# Mutating a nanobody against a Vibrio tetratricopeptide repeat protein

Target, a Vibrio tetratricopeptide repeat protein or one domain of it: MDNVEFHLAKAVIHYLSEEYADAESIFEKLSSDGNLEGRYHLASMHILSLTSKSSVRKGIELYQSAAESGHVNSQVELGNIYYEDIYRRPNLKKAKHWFARSPHIMINI

Starting nanobody (VHH): QVQLQESGGGLVQAGGSLRLTCALSERISSNARLGWFRQPPGKEREFVASLSVSSGKTHYTDSVKGRFTISRDNAENTLYLQMNSLKTEDTAVYYCAAVDMSDGGYGNIWRYWGQGTQVTVSS

Here is the predicted structure of the unmutated complex.
Amino acid sequence: MDNVEFHLAKAVIHYLSEEYADAESIFEKLSSDGNLEGRYHLASMHILSLTSKSSVRKGIELYQSAAESGHVNSQVELGNIYYEDIYRRPNLKKAKHWFARSPHIMINI
Amino acid sequence: QVQLQESGGGLVQAGGSLRLTCALSERISSNARLGWFRQPPGKEREFVASLSVSSGKTHYTDSVKGRFTISRDNAENTLYLQMNSLKTEDTAVYYCAAVDMSDGGYGNIWRYWGQGTQVTVSS
């Protein structure tokens, strides 16, 4: 198991155990090192407001950064956020943009 | 699909208290998280408080910590927000919300929302 895979697995174990501060610390390191899967998980923790550091604005920014770099699940989550008006005014143009880059969401609905 | 409905909003003077209630239409998954959000006039919807169904752990935004208490009643399928020491800046439409982290879809977002209830705090 490479070093990145090990840390990602460890962070996921923390997350599943509701040890959110520990999971967040690892995902923050992974994200700062450019790991898109770590960034995606960190963004999700921000959106779900799981720690005292959580911020919806930061979560959207992290999803945006990962989505622009091609991370498929981040593109899906941004599409959902803009389509369902969870934290912002609806923006169907942006929702269509991100769903079009990630057709998985349209198939799974 | 769970349906959510808020009640208990109204007009209250600063320093007063209100209790918001959110009725859920059915029993929720033990992997769900329940929460309260609010939308102040002219501002974006913002997080207030959340509660993990499985662990009972709670989380609050800093501006309400010590004044608001999130809780639930399993027998009644009901989520509460007890709001004490209310301030004029607490004026907002309050929404209850839910995410089921084990749902058949991979939801990392708050997918289920009520219609909102207005809370107005006058000075």

The site spans several target helices and their connecting loops. In the starting design, the binder's CDR2 loop meets target Glu18 and the stretch from Ser49 to Ser52. CDR3 lies against target Tyr40, Ser44, Ile47, Leu48 and the region around Asn80, while framework aromatics touch target Ile86 and Tyr87.

All structures and binding outcomes here are predictions from modeled complexes, not measurements. Residues are numbered sequentially along each chain, not by an antibody scheme. Each candidate mutates the binder and is compared with the working design, the best one up to that point.

## V99L

Problem: Val99 in CDR3 rests against target Leu48. How does the longer leucine fare there?

Solution: It is strongly disfavored by the calculation and is dropped. The model cannot place the binder reliably, perhaps because this spot has room only for a compact side chain.

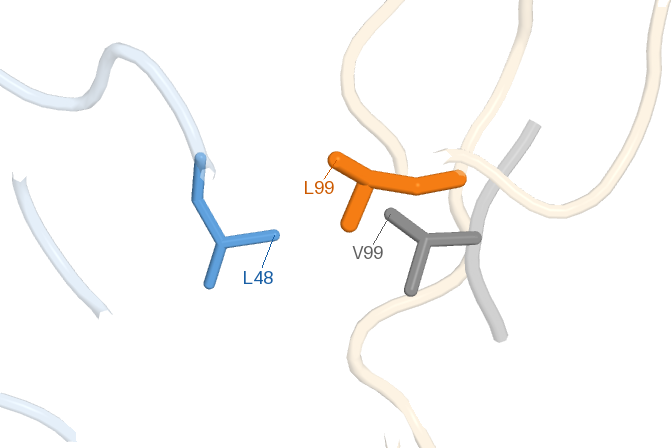
V99L is shown beside target Leu48, with the old side chain gray, the new one orange and target residues blue. The close-ups each come from a single predicted structure, whose polar contacts are dashed; some don't hold up in repeat predictions, and the text doesn't count them.

## W110L

Problem: Trp110 in CDR3 covers target Leu48 and hydrogen-bonds to the backbone of target Ile47. What happens with leucine?

Solution: Predicted binding is sharply reduced, so tryptophan stays. No dependable complex emerges. Leucine lacks both the broad ring and its hydrogen-bond donor, and either loss could matter.

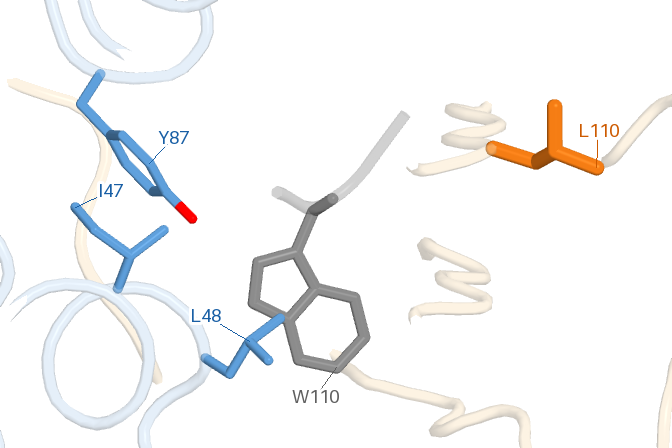
W110L is overlaid on the earlier design's pose, near target Ile47, Leu48 and Tyr87.

## S52T

Problem: Binder Ser52 in CDR2 hydrogen-bonds to target Glu18. What does a change to threonine do?

Solution: It is predicted to be very damaging and is discarded. The binder's position becomes uncertain. The hydroxyl survives, so the added methyl may crowd the loop or misdirect the bond.

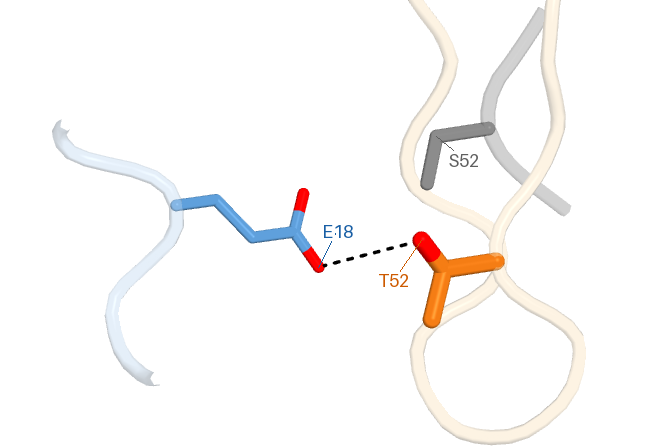
S52T is shown with target Glu18.

## S50D/H59M/I109V

Problem: In CDR2, Ser50 grazes target Ser49, while His59 lies along target residues 49 to 52 and hydrogen-bonds to the Thr51 backbone. Ile109 in CDR3 contacts target Ile47, Asn80, Ile81 and Ile86. How does changing all three turn out?

Solution: The set is computed to be highly unfavorable and is dropped. No reliable pose remains, and the added charge, lost imidazole and shortened side chain cannot be judged separately.

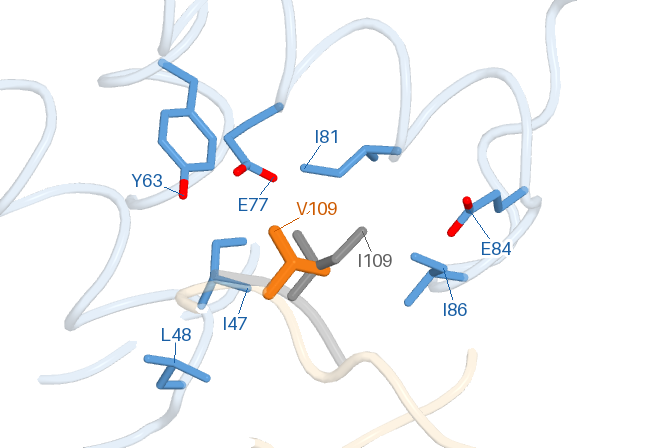
I109V is shown among target residues including Ile47, Ile81 and Ile86.

## N31S/Y106H/I109Y

Problem: Asn31 in CDR1 has no steady target contact, Tyr106 in CDR3 brushes target Glu77, and Ile109 touches target Ile47, Asn80, Ile81 and Ile86. What follows from mutating them together?

Solution: Predicted binding is improved, and this becomes the working design. Ser31 stays clear of the target, His106 brushes target Asn80, and Tyr109 lies against target Asn80, Glu84 and Ile86. Tyrosine may suit this partly polar surface, but no single mutation can take the credit.

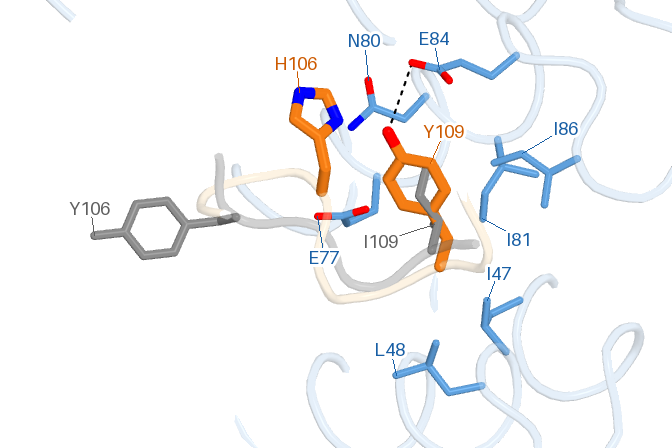
I109Y and Y106H are shown near target Glu77, Asn80, Glu84 and Ile86.

## S55D

Problem: Ser55 in CDR2 hydrogen-bonds to target Glu18. What is the effect of aspartate?

Solution: The calculation strongly disfavors it, and serine stays. Asp55 puts a negative charge beside target Glu18, and binder Ser52 loses its bond to that glutamate. Charge repulsion is the likely cause.

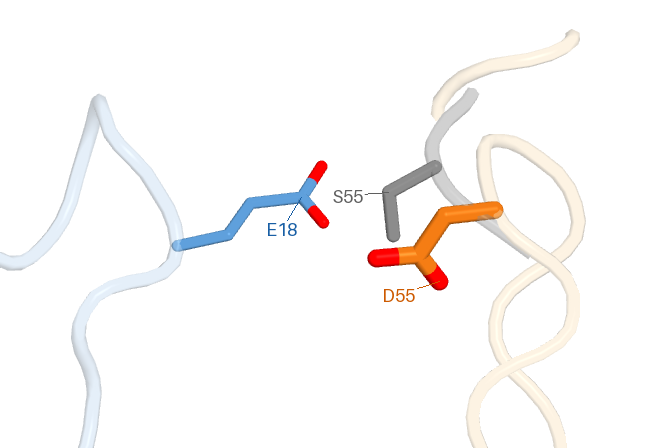
S55D is shown with target Glu18.

## N108L/Y109I/W110Y

Problem: In CDR3, Asn108 hydrogen-bonds to target Tyr40 and touches Ser44, and Tyr109 meets target Asn80, Glu84 and Ile86. Trp110 covers target Leu48 and bonds to the Ile47 and Leu48 backbone. What if all three change?

Solution: Predicted binding is reduced, and none is kept. Leu108 only skims the target, while Ile109 meets target Ile47 and Tyr87. Tyr110 still covers target Leu48, and its backbone bonds to target Tyr87. Losing the original hydrogen bonds plausibly contributes.

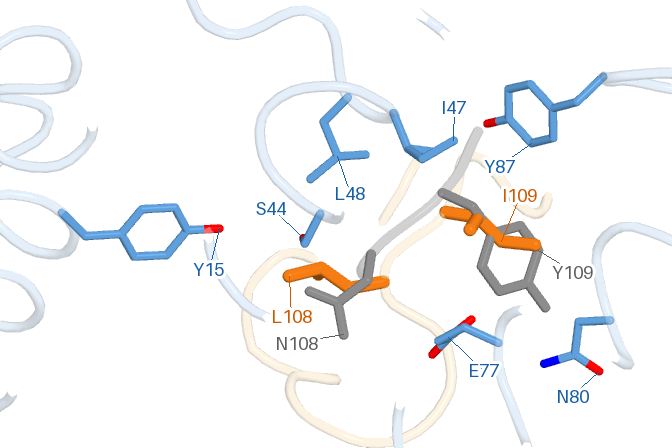
Y109I and N108L are shown near target Ser44, Ile47, Leu48 and Tyr87.

## S31N/M101Y/Y109I

Problem: Ser31 has no steady contact, Met101 in CDR3 leans on target Tyr15, and Tyr109 meets target Asn80, Glu84 and Ile86. How do two reversions fare alongside tyrosine at 101?

Solution: The combination is computed to be unfavorable and is set aside. Asn31 stays out of contact, Ile109 regains its original partners, and Tyr101 meets target Leu48 instead of Tyr15. Contacts shift elsewhere too, including a new salt bridge from binder Glu44 to target Arg89, so the cause is unresolved.

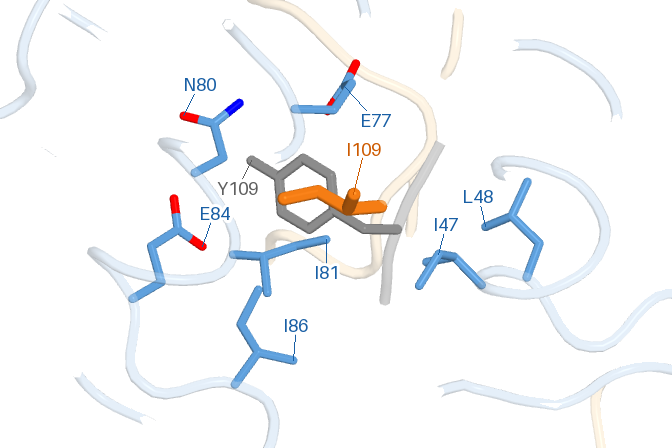
Y109I is shown near target Ile47, Asn80, Ile81 and Ile86.

## R111L

Problem: Arg111 in CDR3 makes only glancing contact with target Glu84. What does leucine do here?

Solution: Predicted binding is greatly reduced, so arginine remains. The model finds no convincing pose. So light a contact does not explain this, though arginine may offer longer-range attraction or support the loop's shape.

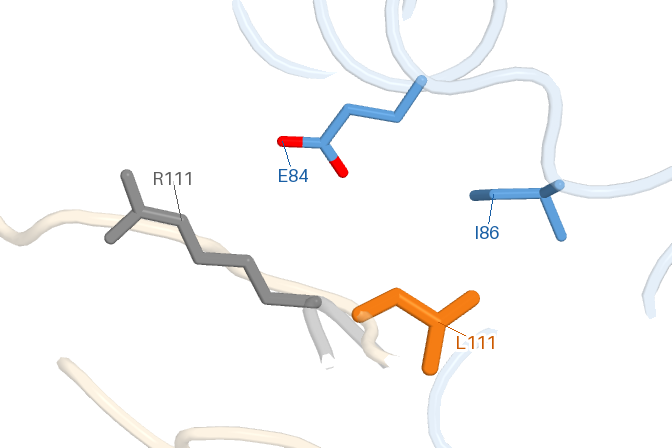
R111L is shown near target Glu84 and Ile86.

## M101F

Problem: Met101 leans on target Tyr15. How does phenylalanine compare?

Solution: It is disfavored by the calculation and is not kept. Like tyrosine before it, Phe101 contacts target Leu48 instead of Tyr15. Flexible methionine may fit this surface better than a rigid ring.

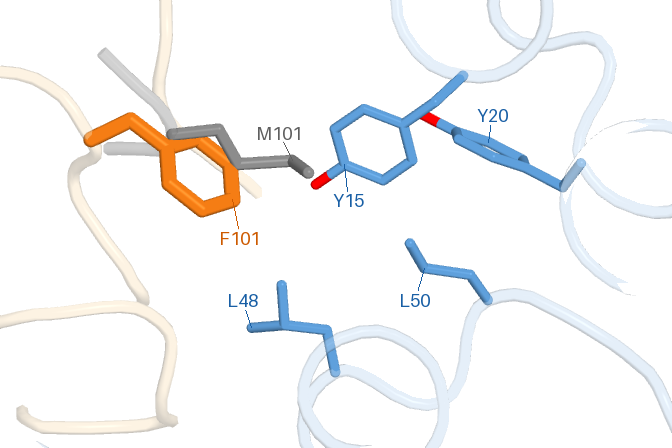
M101F is shown among target Tyr15, Tyr20, Leu48 and Leu50.

## Y109F

Problem: Tyr109 lies against target Asn80, Glu84 and Ile86. What happens without its hydroxyl?

Solution: Predicted binding is essentially unchanged, and the working design keeps tyrosine. Phe109 touches the same residues, suggesting that the hydroxyl adds little. Nearby, binder Asn108 gains contact with target Glu77, and Trp110 loses its bond to target Ile47.

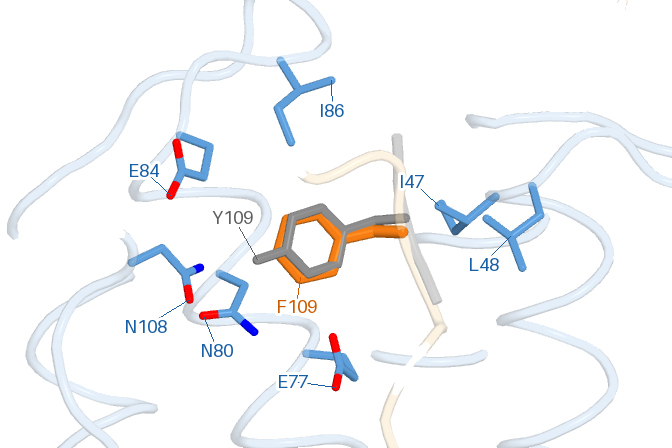
Y109F is shown near target Asn80, Glu84 and Ile86.

## S55K

Problem: Ser55 hydrogen-bonds to target Glu18. What does lysine do in its place?

Solution: It is predicted to be tolerated, with no clear gain, so serine stays. Lys55 lies along target Glu18 and bonds to the Ser17 backbone, without forming a salt bridge. It probably trades one modest interaction for another while avoiding aspartate's repulsion.

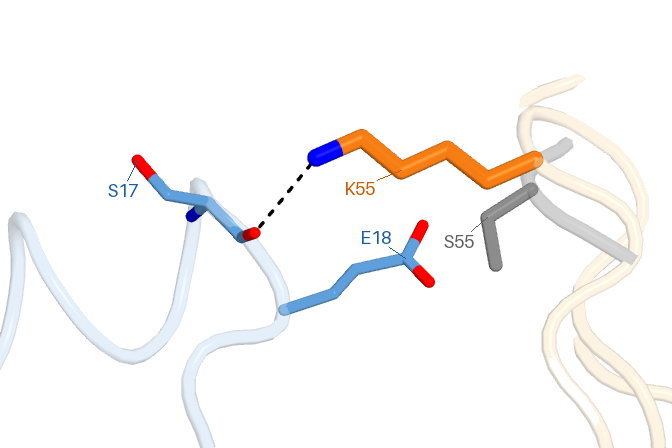
S55K is shown with target Ser17 and Glu18.

## H59Y/V99I/N108G

Problem: His59 touches target Thr51 and Ser52 and bonds to the Thr51 backbone. Val99 meets target Leu48, and Asn108 bonds to target Tyr40 beside Ser44. How does replacing all three fare?

Solution: The set is predicted to be severely damaging and is discarded. The complex is too uncertain to read. Extra bulk at 99 echoes V99L, but the changes at 59 and 108 could equally be responsible.

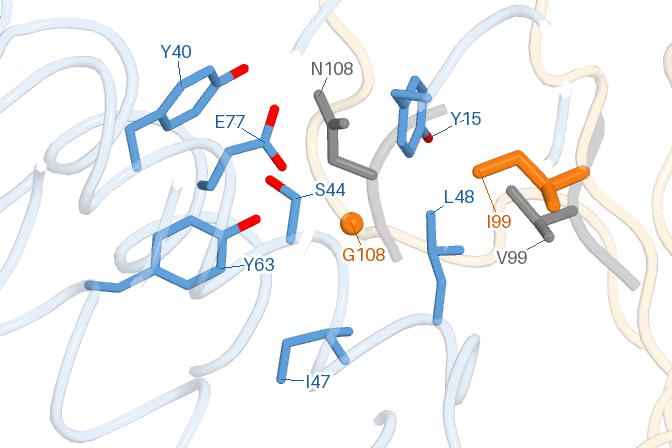
N108G and V99I are shown near target Tyr40, Ser44 and Leu48.

## R111N

Problem: Arg111 lightly touches target Glu84. What is the result with asparagine?

Solution: Predicted binding is reduced, and arginine is retained. Asn111 has no steady target contact, although binder Tyr109 gains a hydrogen bond to target Asn80. Both neutral replacements fare worse, consistent with a role for positive charge, and the polar one costs less.

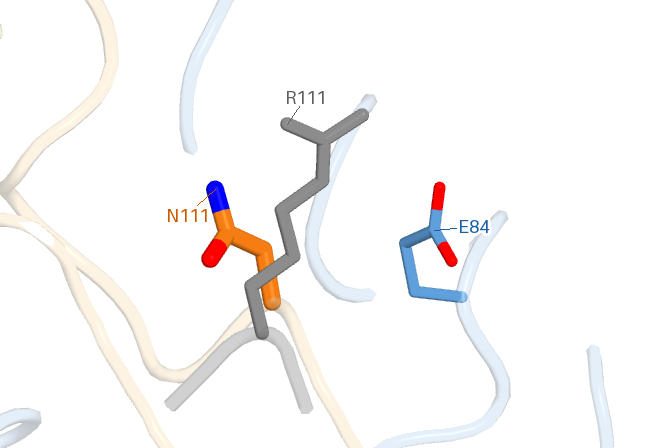
R111N is shown with target Glu84.

## S50L

Problem: Binder Ser50 just grazes target Ser49. What comes of putting leucine there?

Solution: It is computed to be highly unfavorable and is dropped. No trustworthy pose results. The faint original contact explains little, but space may be tight, which would also fit the earlier candidate containing S50D.

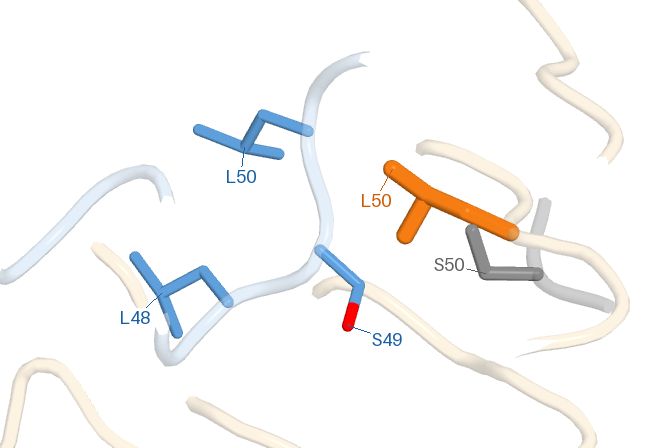
S50L is shown near target Leu48, Ser49 and Leu50.

## S54R

Problem: Ser54 in CDR2 hydrogen-bonds to target Glu18. How does arginine fare?

Solution: It is favored by the calculation and joins the working design. Arg54 lies along target Glu18, forms a salt bridge with it and bonds to the target Leu16 backbone. These gains apparently outweigh the lost contacts of binder Phe37 with target Tyr87 and binder Trp110 with target Ile47.

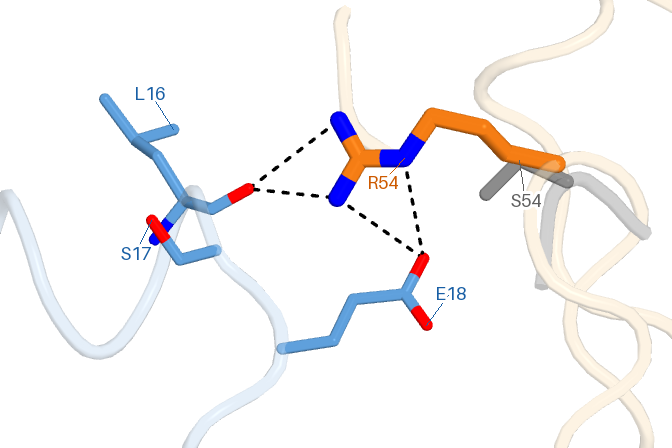
S54R is shown with target Leu16, Ser17 and Glu18.

## S55Y/H59Q/W110I

Problem: Ser55 bonds to target Glu18, His59 touches target Ser52 and bonds to the Thr51 backbone, and Trp110 covers target Leu48 and bonds to its backbone. What does this triple mutation do?

Solution: Predicted binding is sharply reduced, and none is carried forward. The binder has no well-defined placement. Losing tryptophan is a plausible contributor, given W110L, but its effect is not isolated here.

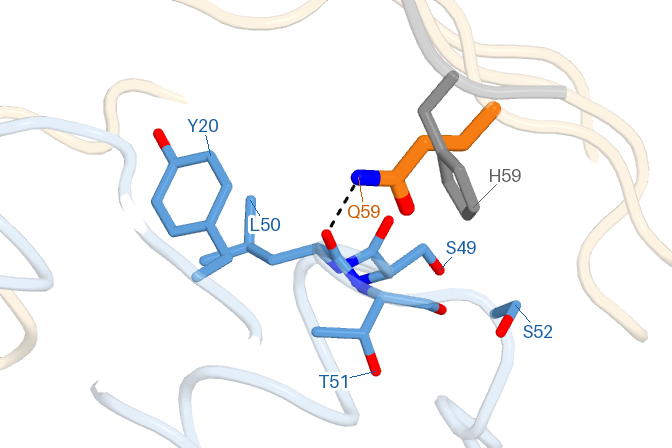
H59Q is shown near target Ser49, Leu50, Thr51 and Ser52.

## Y109R

Problem: Tyr109 rests against target Asn80, Glu84 and Ile86. What changes with arginine?

Solution: The mutation is predicted to be advantageous and is kept. Arg109 still lies against target Asn80 and Glu84, and forms salt bridges with target Glu77 and Glu84. Binder Arg45 now touches target Ile86, and binder Met101 reaches target Leu48. A long, positive side chain likely exploits acidic groups that isoleucine and the aromatic rings leave unpaired.

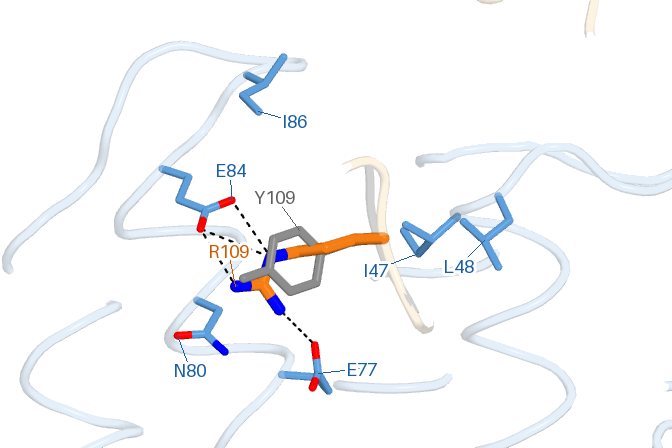
Y109R is shown near target Glu77, Asn80, Glu84 and Ile86.

## The resulting design

The best design overall carries N31S/S54R/Y106H/I109R relative to the start. Its predicted binding is greatly improved, and its interface is modeled with confidence.

Final sequence: QVQLQESGGGLVQAGGSLRLTCALSERISSSARLGWFRQPPGKEREFVASLSVRSGKTHYTDSVKGRFTISRDNAENTLYLQMNSLKTEDTAVYYCAAVDMSDGGHGNRWRYWGQGTQVTVSS

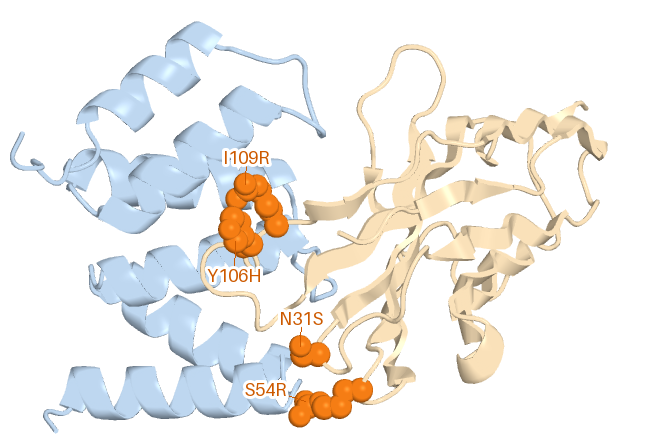
The whole final complex is shown with the target pale blue, the binder pale orange and the side chains that differ from the start as orange spheres.

## What this target wants from a binder

The predictions favor positive charge at two acidic patches: binder Arg54 against target Glu18, and binder Arg109 against target Glu77 and Glu84. Placement matters, since lysine at binder position 55 brings no clear gain. Binder Arg111 is also preferred despite its slight contact.

Between these patches, the predictions favor hydrophobic side chains of particular shapes around target Leu48: compact Val99, flexible Met101, and broad Trp110 with its hydrogen bond to the target backbone. Binder Phe37 and Trp113 add framework contacts with target Tyr87 and Ile86.

In CDR2, small serines are favored at 50 and 52, the latter bonding to target Glu18. Binder His59 bonds to the target Thr51 backbone, and binder Asn108 to target Tyr40 and Ser44. Both seem worth keeping, although they change only in combinations. The separate value of binder Ser31 and His106 is unknown.

The calculations argue against negative charge beside target Glu18, extra bulk at binder positions 50, 52 and 99, aromatic rings at 101, and replacing Trp110 with an aliphatic side chain.